Q: What surface of the target, a thioredoxin family protein, does this minibinder cover?

Target sequence: MSRTNVSQYFGKGLSPEQFMEGMEKNKEAFRSGYDQFVWSSEEDREFFESLNHRDDLRVLILAADWCGDVVRNVPVVFRALENSGIPTEVLILENHQALMDDFLTMGGRAVPIVIFADTGGHVLGHWGPRPAHVQQIMIEFKRENPDREADDYQEKIAVARKEMAEKYGEGTEVHPVIVQELRELISGF

Starting binder: VKTYEYKIDDELVGEVYFDEKDPVGITFEIVVENKDKLTEEAKEKADEALELFLKELDEIKKSQ

A: It covers the target's loop around W66, the stretch from D101 to R109, and a polar region including R148, Q154 and R161. All structures and binding outcomes here are computational estimates; none has been measured.

Q: Each trial mutates the parent sequence, the best binder so far. Binder V24 lies in a loop against target V71, its backbone hydrogen-bonded to R72, while helical K43 grazes D101 and R109. V24→D with K43→Y: good idea or bad idea?

A: Bad idea; predicted binding drops. No reliable pose emerges, so the cause is uncertain, though aspartate probably suits a valine neighbor poorly.

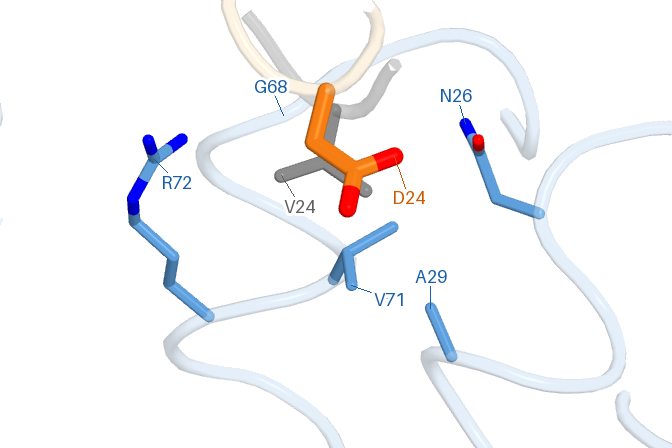
V24→D near target V71 and R72, with the old side chain gray, the new one orange and target residues blue. Here and below, any dashes link polar atoms that lie close in one sampled model; the text follows the consensus of the predictions, so the two can differ.

Q: In the binder, L12 on strand 2 brushes target R148 and E149, I30 on strand 3 meets R109, and helical L57 rests against K25 and W66. Say whether L12→I, I30→V and L57→Y raise binding.

A: They do, as predicted, and all carry forward. V30 adds a backbone hydrogen bond with target R109, while I12 and Y57 keep their positions' contacts. That bond may help, but no mutation is tested alone.

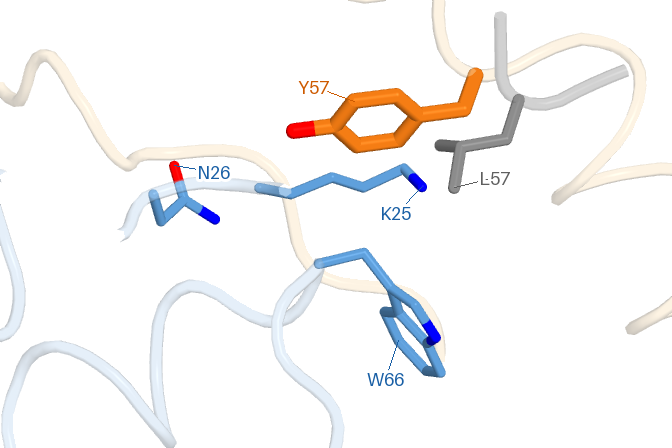
L57→Y beside target K25, N26 and W66.

Q: Binder E29, on strand 3, pairs with target R130 but sits near negative D69. Helical D47 pairs with R109. Do E29→A and D47→F compromise binding?

A: Yes, severely, in the prediction. The pose becomes uncertain, plausibly because both arginines lose their acidic partners.

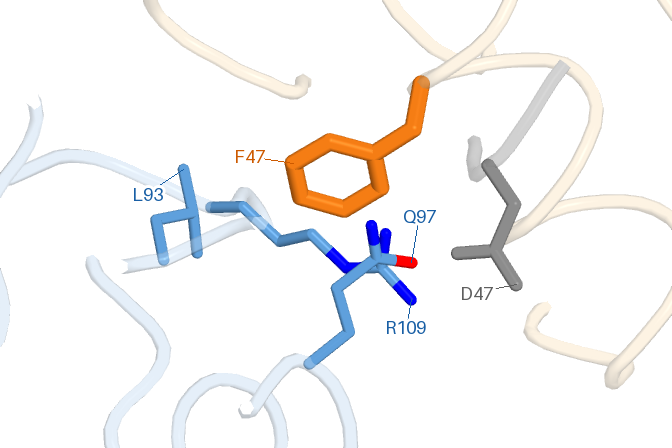
D47→F near target L93, Q97 and R109, with the variant overlaid on the earlier pose.

Q: On strand 1, binder E5 hydrogen-bonds to target Q154. On strand 3, T27 skims G68, D69 and their neighbors. Do E5→D and T27→D improve complementarity?

A: No, modelled binding worsens. D5 keeps the hydrogen bond and gains a salt bridge to target R148, but D27 sits near D69, where repulsion may outweigh that gain.

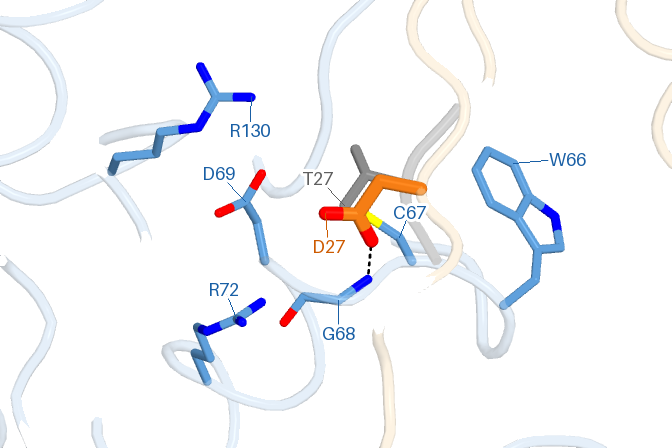
T27→D near target G68, D69 and R72.

Q: Binder E5 still meets target Q154, and helical L54 lies against W66 and E94. Good idea or bad idea: E5→R with L54→F?

A: Bad idea; computed binding falls sharply, with no dependable pose. Arginine might repel target R148, or phenylalanine might crowd W66.

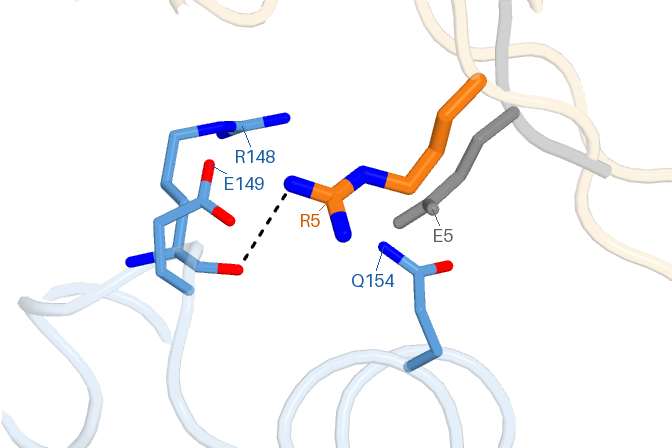
E5→R near target R148, E149 and Q154.

Q: Binder E29 pairs with target R130, and Y57 covers K25 and W66. Say whether E29→N and Y57→M raise binding.

A: They don't; predicted binding is far lower, and the pose shifts. N29 only grazes target R109, and M57 retains just K25. Both replacements of E29 accompany large losses, suggesting its charge matters, though neither comes alone.

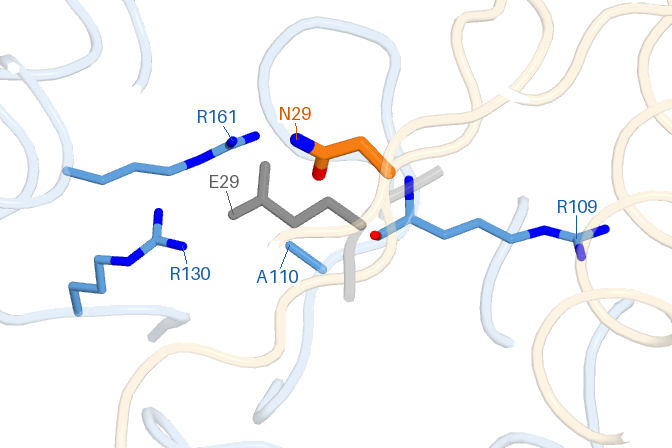
E29→N among target R109, A110, R130 and R161.

Q: At the binder's tip, V1 touches target A158, R161 and K162. E5 bonds to Q154, and V30 to the R109 backbone. Do V1→N, E5→S and V30→W compromise binding?

A: Yes, modelled binding weakens. W30 preserves the R109 contacts, but N1 and S5 find no lasting partners, so the loss probably lies with those two.

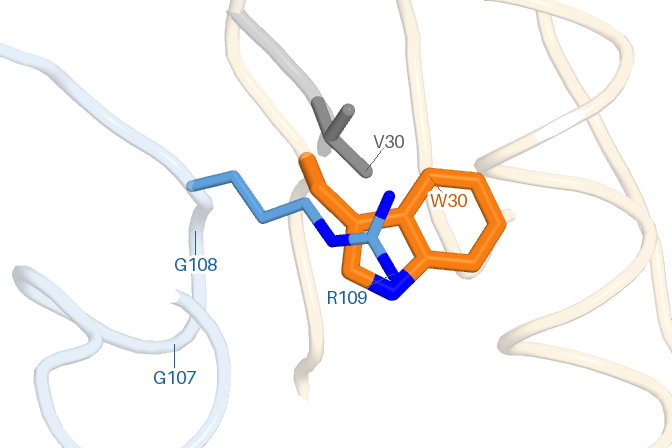
V30→W beside target G107, G108 and R109.

Q: In the loop after strand 3, binder V32 skims target G107, and K35 skims L104 and G107. Do V32→Y and K35→P improve complementarity?

A: Yes, predicted binding improves greatly, and both join the parent sequence. Y32 lies against target D101, L104 and R109, hydrogen-bonds to D101 and R109, and forms a backbone bond with G107. P35 settles against G107. Tyrosine's ring and hydroxyl seem suited to this mixed patch, and proline may stiffen the loop; their shares are unknown.

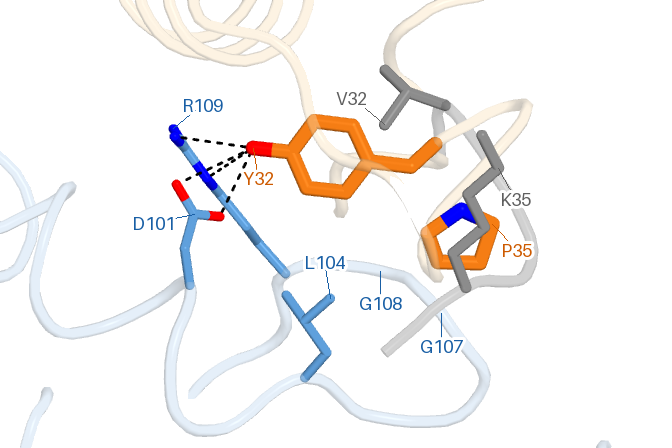
V32→Y and K35→P near target D101, L104, G107 and R109.

Q: Binder V31, on strand 3, leans on target R148, and helical F53 on W66. V31→G with F53→T: good idea or bad idea?

A: Bad idea; expected affinity plunges. G31 makes only glancing contacts, and T53 loses target W66. Both remove nonpolar surface, and glycine may also loosen the strand.

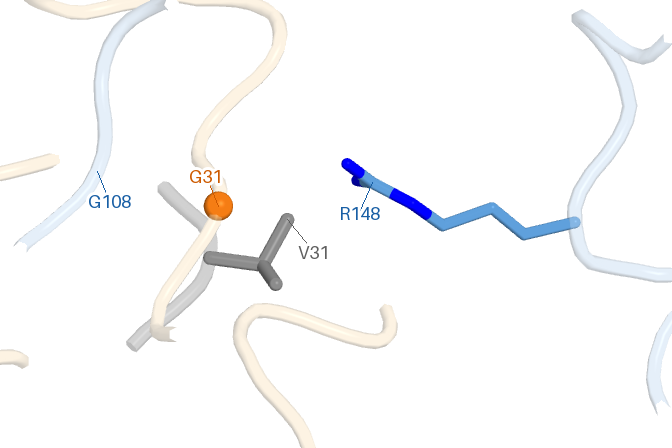
V31→G near target G108 and R148.

Q: Binder I26, on strand 3, shares a backbone hydrogen bond with target G68, and helical A46 touches R109. Say whether I26→L and A46→Q raise binding.

A: They don't; computed binding falls steeply. L26 loses the bond, and Q46 hardly reaches target R109. Isoleucine's branching near the backbone may hold the strand in shape better, and glutamine may be too bulky.

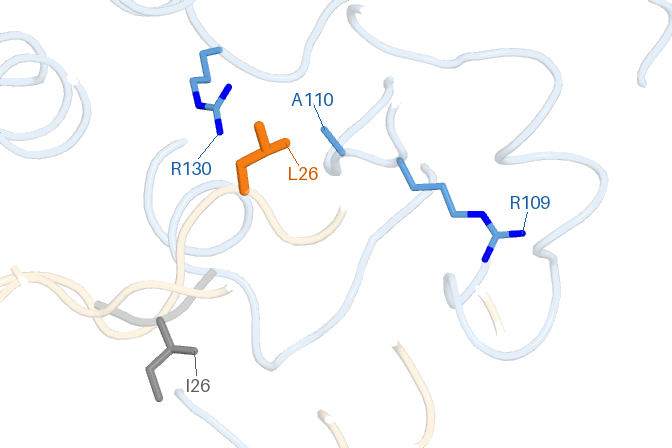
I26→L with target R109, A110 and R130, the old binder overlaid on the new pose.

Q: Binder Y32 bonds to target D101, G107 and R109, F53 meets W66, and K61, near the helix end, brushes N26. Do Y32→F, F53→N and K61→R compromise binding?

A: Yes, heavily, by prediction. F32 still touches target L104 and R109 but loses the hydrogen bonds, while N53 and R61 make no stable contact. The missing hydroxyl and the lost ring at 53 are both plausible causes.

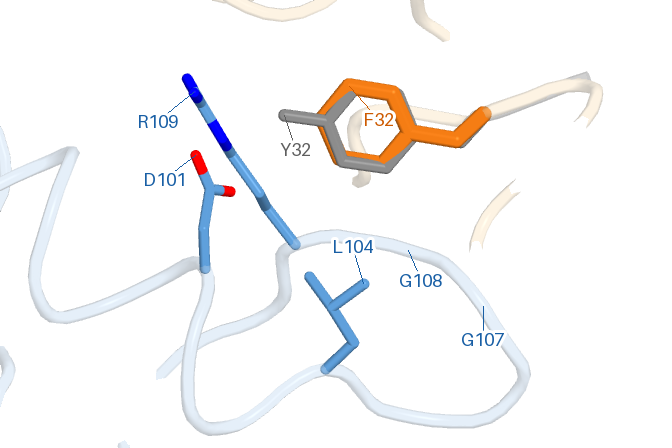
Y32→F near target D101, L104 and R109.

Q: Binder E15, on strand 2, now pairs with target R148. I26 bonds to G68, and Y32 spans D101, L104 and R109. Do E15→K, I26→L and Y32→I improve complementarity?

A: No, modelled binding is much worse. K15 brings positive charge near target R148, L26 again loses its bond, and I32 keeps only the backbone bond to G107. Each could contribute.

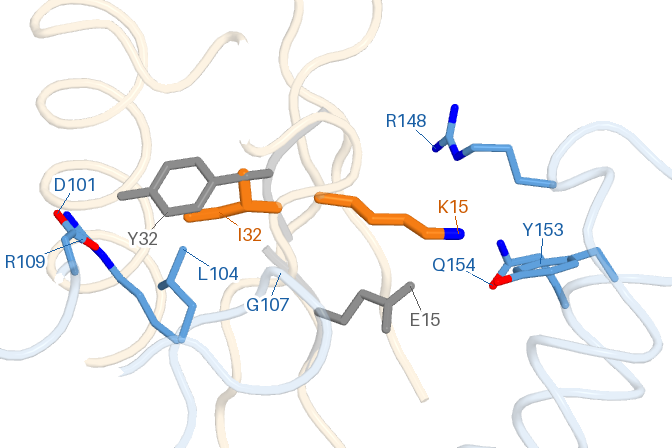
Y32→I and E15→K near target D101, L104, R109 and R148.

Q: Binder E15 has its salt bridge to target R148, and loop residue L38 touches D101. E15→H with L38→A: good idea or bad idea?

A: Bad idea; predicted affinity declines. H15 only brushes target R148 and Q154, and A38 loses contact. Mostly neutral histidine is probably a poor substitute for an acid here.

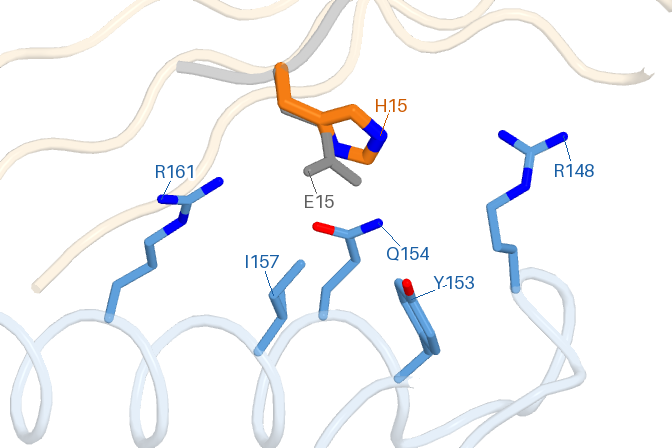
E15→H near target R148, Y153 and Q154.

Q: Binder V1 rests against target A158, R161 and K162, and Y57 against K25 and W66. Say whether V1→S and Y57→F raise binding.

A: They don't; they lower it in the model. S1 keeps faint contact, perhaps being too small and polar, and F57 disengages. The contacts don't explain why so similar a ring lets go.

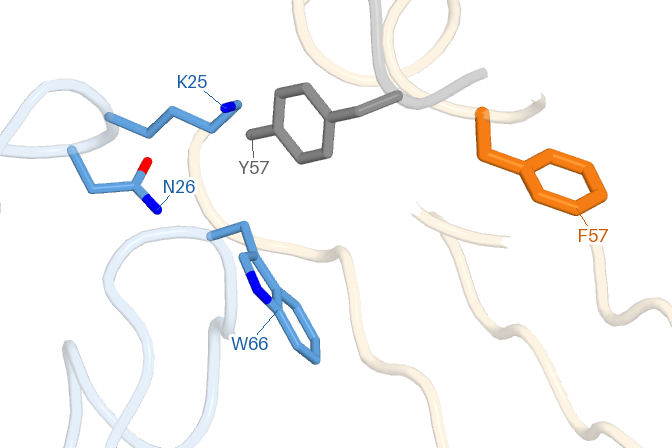
Y57→F beside target K25, N26 and W66.

Q: Binder E5 bonds to target Q154, and Y57 meets K25 and W66. Do E5→Q and Y57→L compromise binding?

A: No, they are a predicted improvement and carry forward. Q5 stays against target Q154 and hydrogen-bonds to the R148 backbone; L57, the starting residue, retains both contacts. Binder Y4 also gains a bond to Q154, and E15 one to Y153. Glutamine may help by keeping glutamate's length while adding a hydrogen-bond donor.

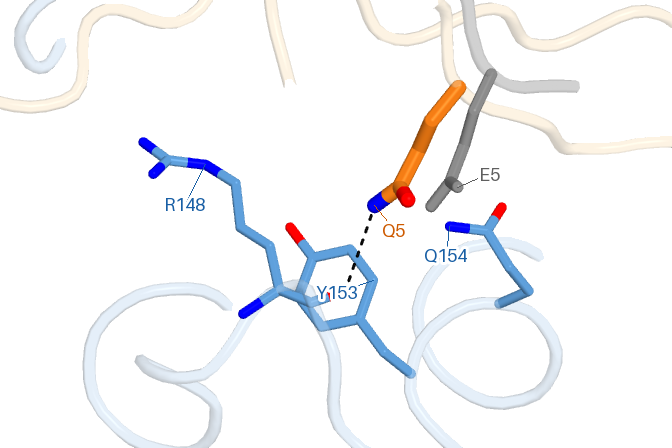
E5→Q near target R148, Y153 and Q154.

Q: Binder E15 now engages target K142, R148 and Y153, V24 meets V71 and R72, and helical E44 has no steady partner. Do E15→D, V24→A and E44→A improve complementarity?

A: No, computed binding worsens. D15 loses its salt bridges and hydrogen bond, probably from shorter reach. A24 retains only target V71, and A44 stays out of contact.

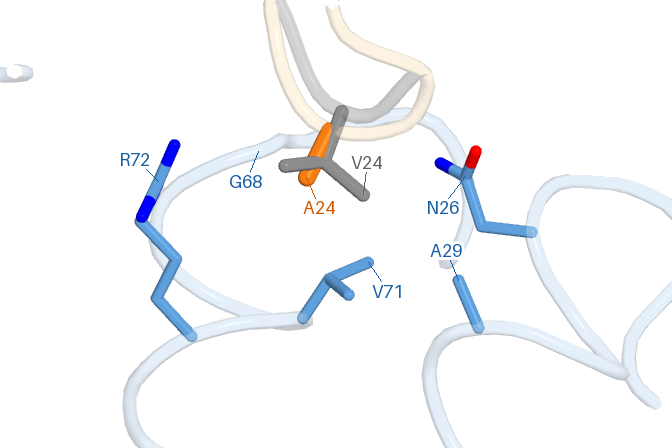
V24→A near target V71 and R72.

Q: Which design is best overall?

A: The one carrying E5→Q, L12→I, I30→V, V32→Y and K35→P. It is predicted to bind far better than the start, with a confidently modelled interface.

Final binder: VKTYQYKIDDEIVGEVYFDEKDPVGITFEVVYENPDKLTEEAKEKADEALELFLKELDEIKKSQ

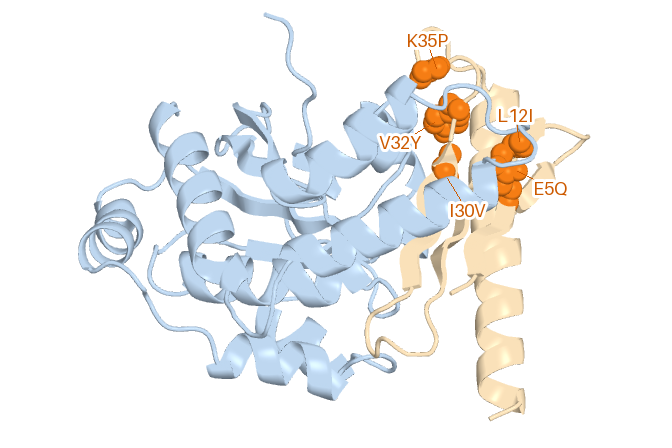
The final complex, target pale blue and binder pale orange, with side chains that differ from the start as orange spheres.

Q: What does this target want from a binder?

A: The predictions favor backbone hydrogen bonds from binder I26, V30 and Y32 to target G68, R109 and G107, with tyrosine at 32 also engaging D101 and L104, and proline nearby at 35. Target W66 suits nonpolar side chains: binder F28, F53, L54, and leucine or tyrosine at 57. Acids belong opposite the target's arginines, with binder E15 at R148, E29 at R130 and D47 at R109. Glutamine fits binder position 5, and valine fits 1, 24 and 31.

The predictions disfavor another acid near target D69, positive charge near R148, leucine at binder 26, a shorter acid at 15, and small polar residues at 53. Since every trial combines mutations, each single-position preference remains an inference.